# Editing a minibinder against a UPF0102 protein

The binder covered a patch of β-strands and neighbouring loops on UPF0102 protein QNI16_18065 from Xanthocytophaga flavus, a surface mixing aromatic and aliphatic side chains with charged ones. The 73-residue minibinder met it with its second and third helices.

Target sequence: MKYSKTKQTGNRGEDQAAEWLQSKGFEIVTRNFRYKRAEIDLIVRKDSCLIFVEVKTRSGTEFGEPETFVSSTQRKQIHAAAAEYIDSINWQRDIRFDIIAITLGNTTELFHIEDAFY

Starting binder: MDFLKKLNERELQAIEFLLEVAAQMFKDEGPTEETKERAFKKVIRNLKKAELDRIPEEKDIRAALEEIKKLFQ

Predicted complex (target, then binder):
């Protein structure tokens, strides 16, 4: 039984994304990797590719401006954290940056966007 | 973009996320035909993997990308 169920309310989207990725054959390598001011929500692996995943949640009928999807500042921070992680495990193969987009509404919808940014 | 009116809520949300990705590509790489083709391939591949009831026609996706490309010219 998980001790901190109330803490998991804020991470529900991340748990759903991790479960979905596992169901599609991805290996969850690390969750919530932090480096300086950046956090990478999920780091996963499949087919000799290391994949850095950002989980985004939005309302089902609202559309944000394109730039708020993953801002240039957020991309730079994610890149710095990814570089640190890559170096720490001496990763020498392909990498990718994906987004799991979760839309809240009457039902929760999940879309995995492969190679979403760089 | 008349085809958007035919999509259910899930299909519309998927295409709109992917069009946001394409817009970022035009911003980062420039609003060129080469970028449009790369965006098109990315959109199509991700739509096919999204397990939607139907996928918009390629001609409609190309038209949407052309409209978005014009916003950055």

All structures were predicted, and every effect on binding was computed from them, not measured. Each trial applied several edits to the best design so far. Edited residues always belong to the binder, and the partners they touch to the target.

## Trial 1: Arg10Leu, Phe17Gln, Lys42Tyr

On helix 2, Arg10 formed a salt bridge with target Glu109, and Phe17 lay against Arg58, Phe69, Ala101 and Ile113. On helix 3, Lys42 held target Asp115 through a salt bridge and a backbone hydrogen bond.

The modelled triple mutant looked like a step backward. It had no reliable placement, perhaps because two charge pairs and a broad contact were removed together.

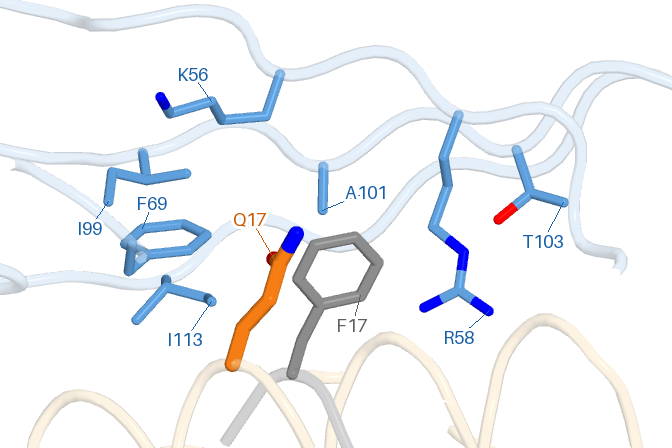
Phe17Gln near target Arg58, Phe69, Ala101 and Ile113, with the old side chain gray, the new one orange and target residues blue. Dashes in these pictures mark polar contacts in a single prediction; only those that persist from model to model count as bonds in the text.

## Trial 2: Glu16Trp, Asn46Lys

Glu16, on helix 2, rested on target Phe63. Asn46, on helix 3, touched Ile113 and hydrogen-bonded to the backbone of Glu114.

This variant brought a loss of predicted affinity. Its position was uncertain, though a long lysine would seem a poor substitute for a short amide bonded to the target backbone.

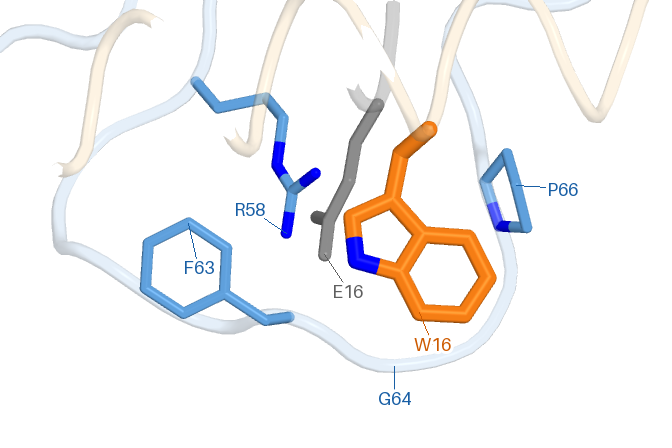
Glu16Trp near target Arg58, Phe63 and Pro66.

## Trial 3: Gln13His, Phe17Asp

Gln13, on helix 2, leaned on target Thr103. One turn along, Phe17 sat among Arg58, Phe69, Ala101 and Ile113.

With these edits, predicted binding got much better, and both were carried forward. His13 kept the Thr103 contact and hydrogen-bonded to target Glu109. Asp17 formed a salt bridge with Arg58 and touched Phe69 and Phe111. Binder Arg10 and Glu20 lost their salt bridges and Glu29 its hydrogen bond to Tyr118, while Glu20 bonded to the backbone of target Thr68. Pairing Arg58 from position 17 may have suited this partly charged site, although His13 could share the credit.

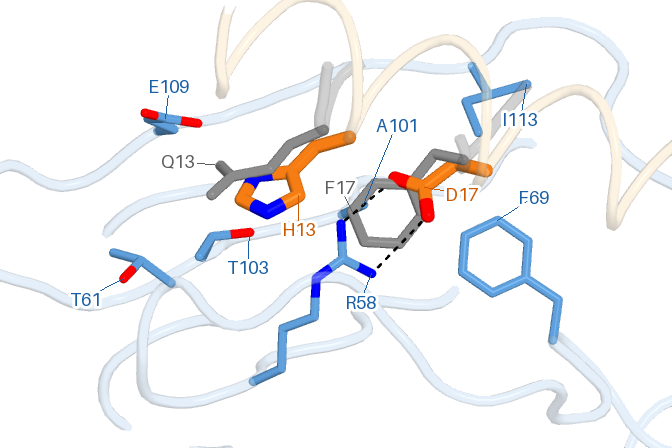
Phe17Asp and Gln13His near target Arg58, Phe69, Thr103 and Glu109.

## Trial 4: Val21Trp, Ala50Phe

Val21, on helix 2, nestled against target Phe69, Ile113 and Ala116. Ala50, on helix 3, met Phe111.

Predicted affinity declined sharply from the best design so far. No dependable complex emerged, suggesting that at least one site lacked room for a large ring.

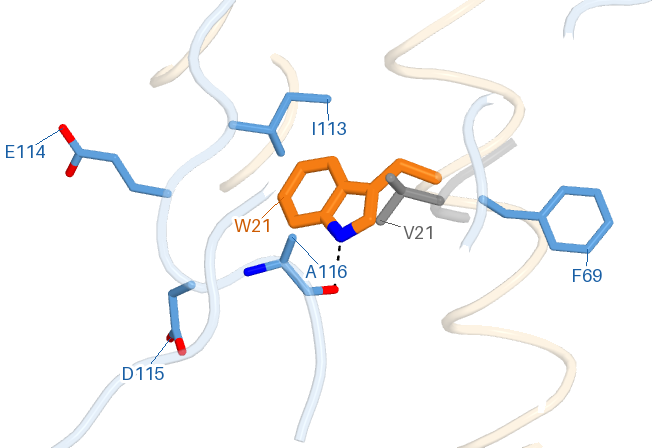
Val21Trp near target Phe69, Ile113 and Ala116.

## Trial 5: Leu18Val, Asp28Glu, Lys49Arg

On helix 2, Leu18 touched target Phe111 and Ile113, and Asp28 paired with Arg75. Lys49, on helix 3, paired with Glu114.

For this conservative variant, the computed result was a loss in binding. Both salt bridges survived, and Glu28 and Arg49 added hydrogen bonds to target Ser72 and the His112 backbone, respectively. However, Val18 reached only Phe111, and binder Glu20 released Thr68. Those losses may have outweighed the additions.

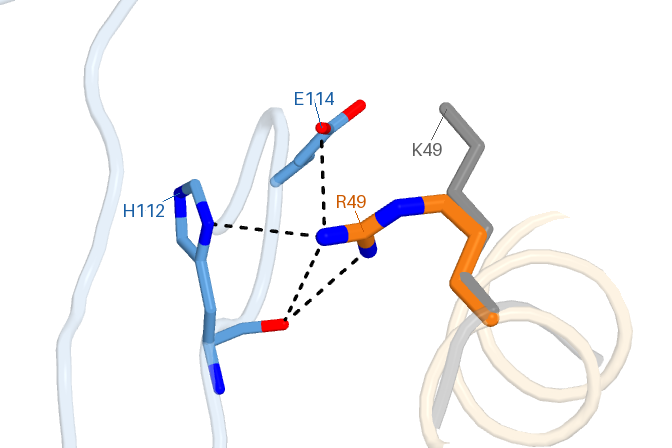
Lys49Arg near target His112 and Glu114.

## Trial 6: Gln24Tyr, Lys42Phe

Gln24, on helix 2, only grazed target Thr68, Val70 and Arg75, whereas Lys42 gripped Asp115.

The complex bearing these edits was predicted to be looser. Tyr24 settled on target Val70 and Ser71, and Phe42 on Ile113 and Ala116. The new packing probably failed to repay the lost bonds to Asp115. Binder Val21 also left Ile113, and Glu20 left Thr68.

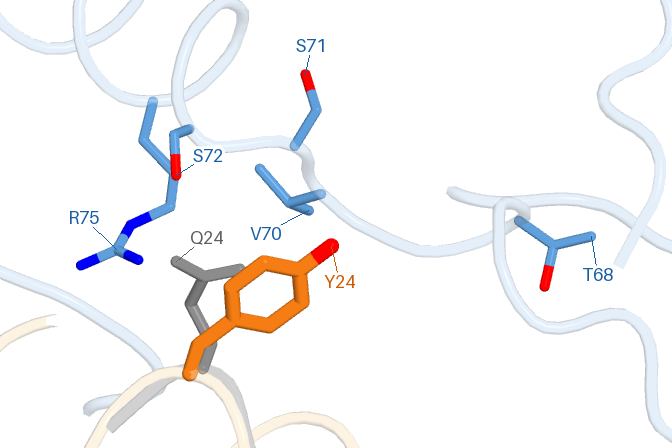
Gln24Tyr near target Val70, Ser71 and Arg75.

## Trial 7: Ala14Phe, Asn46Ala

Ala14, on helix 2, faced target Phe111, while Asn46 touched Ile113 and bonded to the Glu114 backbone.

In the prediction, this mutant looked like a long step backward. It could not be placed with confidence. Crowding at Phe111 and the missing hydrogen bond were both plausible causes.

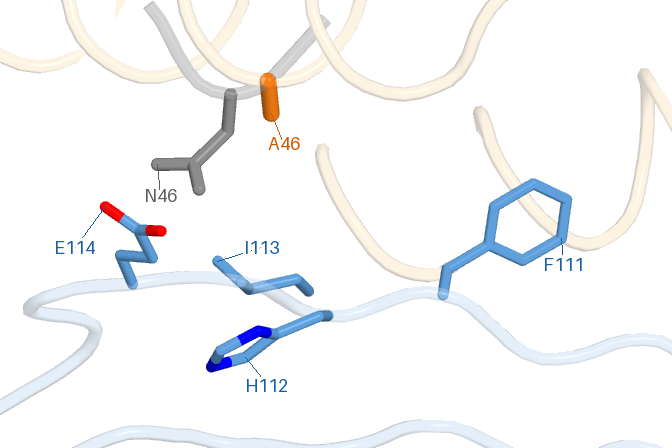
Asn46Ala near target Ile113 and Glu114.

## Trial 8: Asp17Gln, Lys42Asp, Ala50Gly

Asp17 and Lys42 formed salt bridges with target Arg58 and Asp115, respectively, and Ala50 rested on Phe111.

The variant showed a large loss of predicted affinity. The binder shifted, with Gln17 hydrogen-bonding to target Lys56 and touching Ala101, while Asp42 and Gly50 hardly reached their old partners. Losing both salt bridges, and setting an acid near Asp115, probably unseated it.

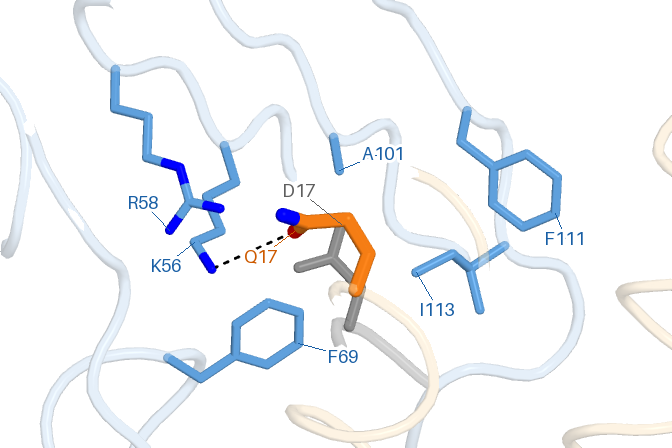
Asp17Gln near target Lys56, Arg58 and Ala101.

## Trial 9: Arg10Lys, Glu16Leu, Asp28Arg

Along helix 2, Arg10 touched target Glu109, Glu16 now just brushed Phe63 and Gly64, and Asp28 paired with Arg75.

Here, predicted binding got better, and all three edits were kept. Lys10 stayed on Glu109, Leu16 packed against Phe63, and Arg28 lay on target Tyr118. That packing may have helped, but the contacts did not fully explain the gain: Arg28 traded a salt bridge for a like charge beside Arg75, and binder Glu20 lost its bond to Thr68.

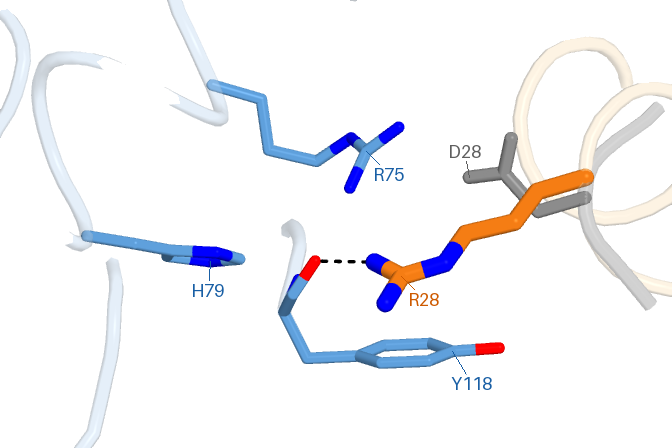
Asp28Arg near target Arg75, His79 and Tyr118.

## Trial 10: Glu20Leu, Lys49Phe, Glu51Phe

Glu20, on helix 2, lay against target Phe69. Lys49 paired with Glu114, and Glu51, in the loop after helix 3, with Lys24.

Computed affinity fell far below that of the best design so far. No trustworthy binding mode was found, possibly because hydrophobic rings could replace neither salt bridge.

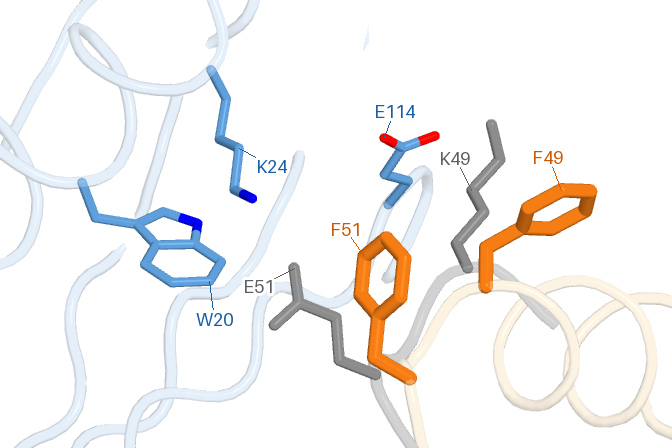
Lys49Phe and Glu51Phe, laid onto the earlier design's pose, near target Trp20, Lys24 and Glu114.

## Trial 11: Ala14Phe, Leu16Trp

Ala14 met target Phe111, and Leu16 met Phe63.

When binding was modelled, the result was a heavy loss. Phe14 touched Phe111 and Ile113, and Trp16 stayed on Phe63. Binder Asp17 and Leu18 lost contact with Phe111, while Lys10 and Leu52 gained it. Phe14 may have displaced useful packing, consistent with trial 7, though it was never tested alone.

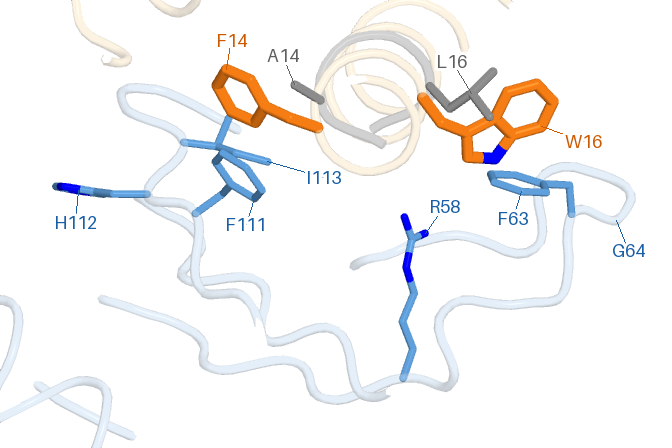
Ala14Phe and Leu16Trp near target Phe63, Phe111 and Ile113.

## Trial 12: Glu20Gln, Asn46Gln

Glu20 touched target Phe69, while Asn46 combined packing on Ile113 with its bond to the Glu114 backbone.

The resulting complex was expected to be much looser. Gln20 added contact with target Pro66 and a hydrogen bond to the Glu67 backbone. Gln46 kept its bond but left Ile113, and binder Lys42 stopped packing against Asp115. The longer amide may have disturbed helix 3, but these modest changes hardly explained so large a drop.

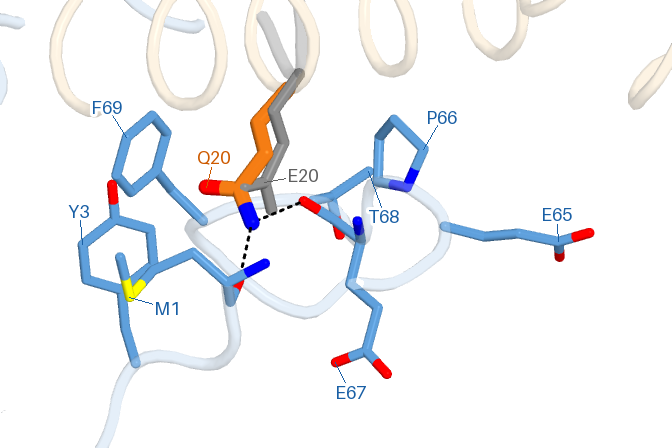
Glu20Gln near target Pro66, Glu67 and Phe69.

## Trial 13: Glu9Val, His13Met, Glu20Ala

On helix 2, Glu9 touched target Thr61, His13 touched Thr61 and Phe63 while hydrogen-bonding to Glu109, and Glu20 met Phe69.

As modelled, this mutant looked like a setback. Val9 found no lasting partner, Met13 lay against target Arg58, Phe63 and Thr103, and Ala20 stayed on Phe69. Methionine could not reproduce the bond to Glu109, which probably contributed.

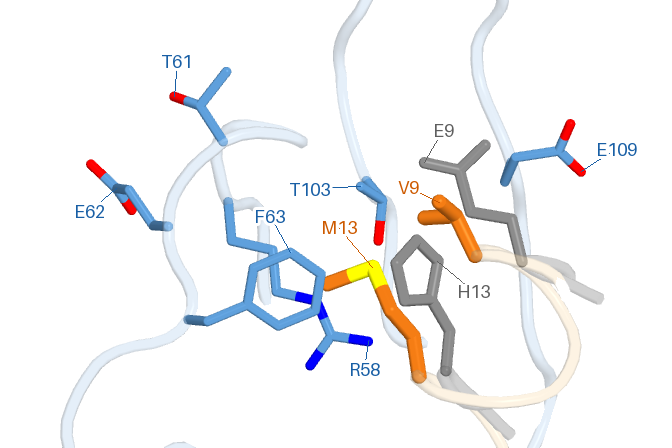
His13Met and Glu9Val near target Arg58, Thr61, Phe63 and Glu109.

## Trial 14: Gln24Phe, Thr35Ile

Neither Gln24, on helix 2, nor Thr35, on helix 3, had a consistent partner on the target.

The variant gained predicted affinity, and both edits were carried forward. Phe24 packed against target Arg75, Phe117 and Tyr118, and binder Asp17 picked up Ile113. A ring would suit these aromatic and arginine neighbours, although Tyr24 had settled elsewhere in trial 6, on an earlier design and alongside Lys42Phe. Ile35 made no regular contact, but an indirect contribution remained possible.

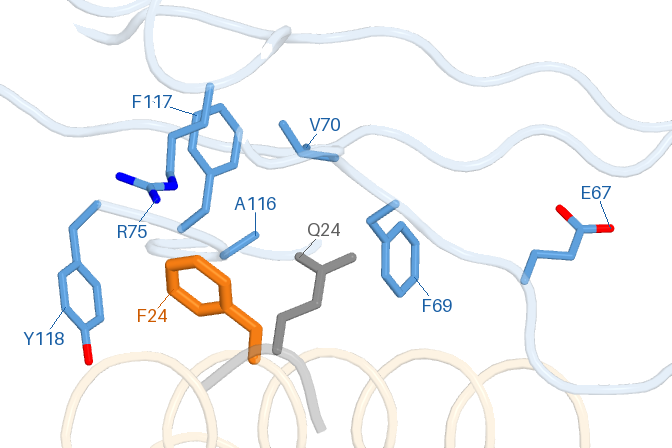
Gln24Phe near target Arg75, Phe117 and Tyr118.

## Trial 15: Arg38Ser, Ala50Thr

On helix 3, Arg38 skimmed target Tyr118, and Ala50 sat against Phe111.

With this pair, predicted binding got much worse. Ser38 had no stable partner, and Thr50 still touched Phe111, but the binder moved. Its Phe24 left Tyr118, Lys42 lost packing on Asp115, and Asp17 left Ile113 and gained a salt bridge with target Lys56. A branched side chain may have fitted poorly at position 50.

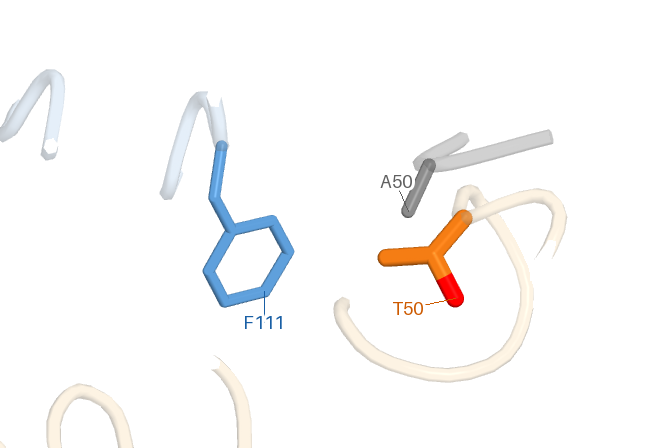
Ala50Thr beside target Phe111.

## Trial 16: Lys10His, Leu18Ala

Lys10 lay along target Glu109, and Leu18 against Phe111.

Predicted affinity dropped steeply from the best design so far, and the binder's placement was unreliable. Shortening Leu18 may have left a hydrophobic gap, while histidine would offer Glu109 less reach and less positive charge.

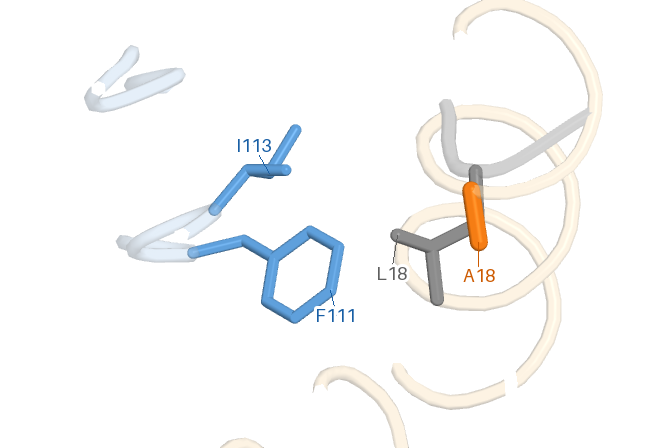
Leu18Ala, laid onto the earlier design's pose, near target Phe111 and Ile113.

## Trial 17: Leu18Trp, Lys42Asn

Leu18 contacted target Phe111, and Lys42 held both the side chain and backbone of Asp115.

The computed result for binding was a large loss, with no convincing complex. Asparagine could not supply the salt bridge, and with trials 5 and 16, the result hinted that position 18 preferred leucine to both smaller and larger residues.

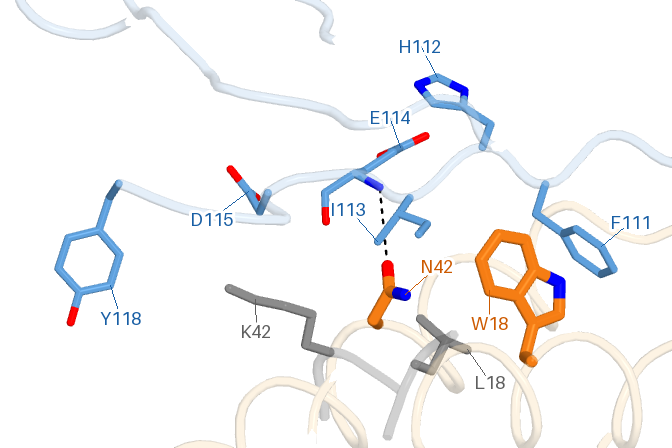
Lys42Asn and Leu18Trp near target Phe111, Ile113 and Asp115.

## Trial 18: Glu9Met, Arg28Phe, Glu29His

Glu9 lightly touched target Glu109. Late in helix 2, Arg28 and Glu29 both packed against and hydrogen-bonded to target Tyr118, with Arg28 bonding to its backbone and still lying near Arg75.

This complex was predicted to be far looser, and its geometry was uncertain. Disrupting the bonds to Tyr118 may have cost more than removing the like charge saved.

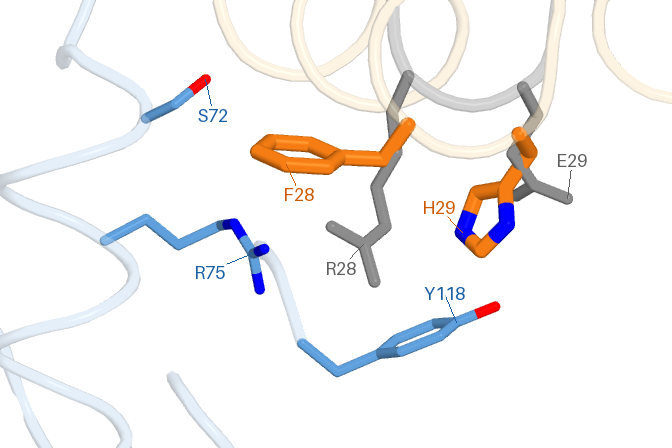
Arg28Phe and Glu29His near target Ser72, Arg75 and Tyr118.

## The final design and what the target wants

The best design overall came from trial 14. It carried Arg10Lys, Gln13His, Glu16Leu, Phe17Asp, Gln24Phe, Asp28Arg and Thr35Ile, and was predicted to bind far better than the start, with a confidently modelled interface.

Final binder: MDFLKKLNEKELHAILDLLEVAAFMFKREGPTEEIKERAFKKVIRNLKKAELDRIPEEKDIRAALEEIKKLFQ

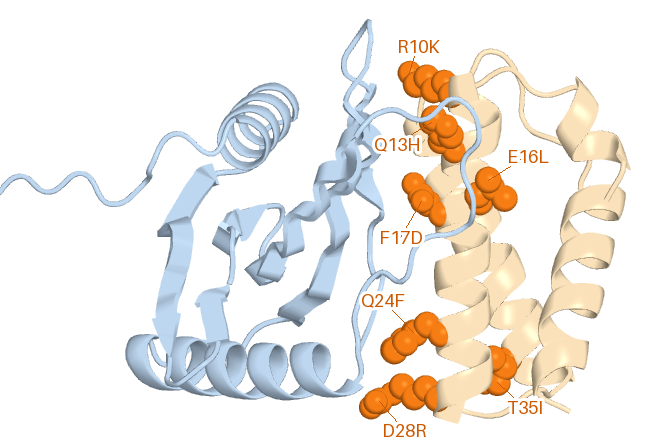
The final complex, with the target pale blue, the binder pale orange and side chains that differ from the start as orange spheres.

Because edits came in groups, each positional preference is an inference. Around target Phe111, the predictions favor alanine at binder positions 14 and 50 and leucine at 18, with a compact valine at 21 against target Ala116. Toward target Phe117 and Tyr118, they favor phenylalanine at 24, supported by hydrogen bonds from binder Arg28 and Glu29.

Among polar contacts, they favor aspartate at 17 for target Arg58, and histidine at 13 with a basic residue at 10 for Glu109. Binder Glu20 is best left against Phe69. On helix 3 and just beyond, they favor Lys42 for target Asp115, Asn46 and Lys49 for Glu114, and Glu51 for Lys24.

The predictions argue against large rings at 14, 18, 21 or 50, against shrinking Leu18, and against replacing Lys42 or Asn46. They favor adding bulk where a side chain has no partner yet, as at position 24, while preserving the close fit around target Phe111.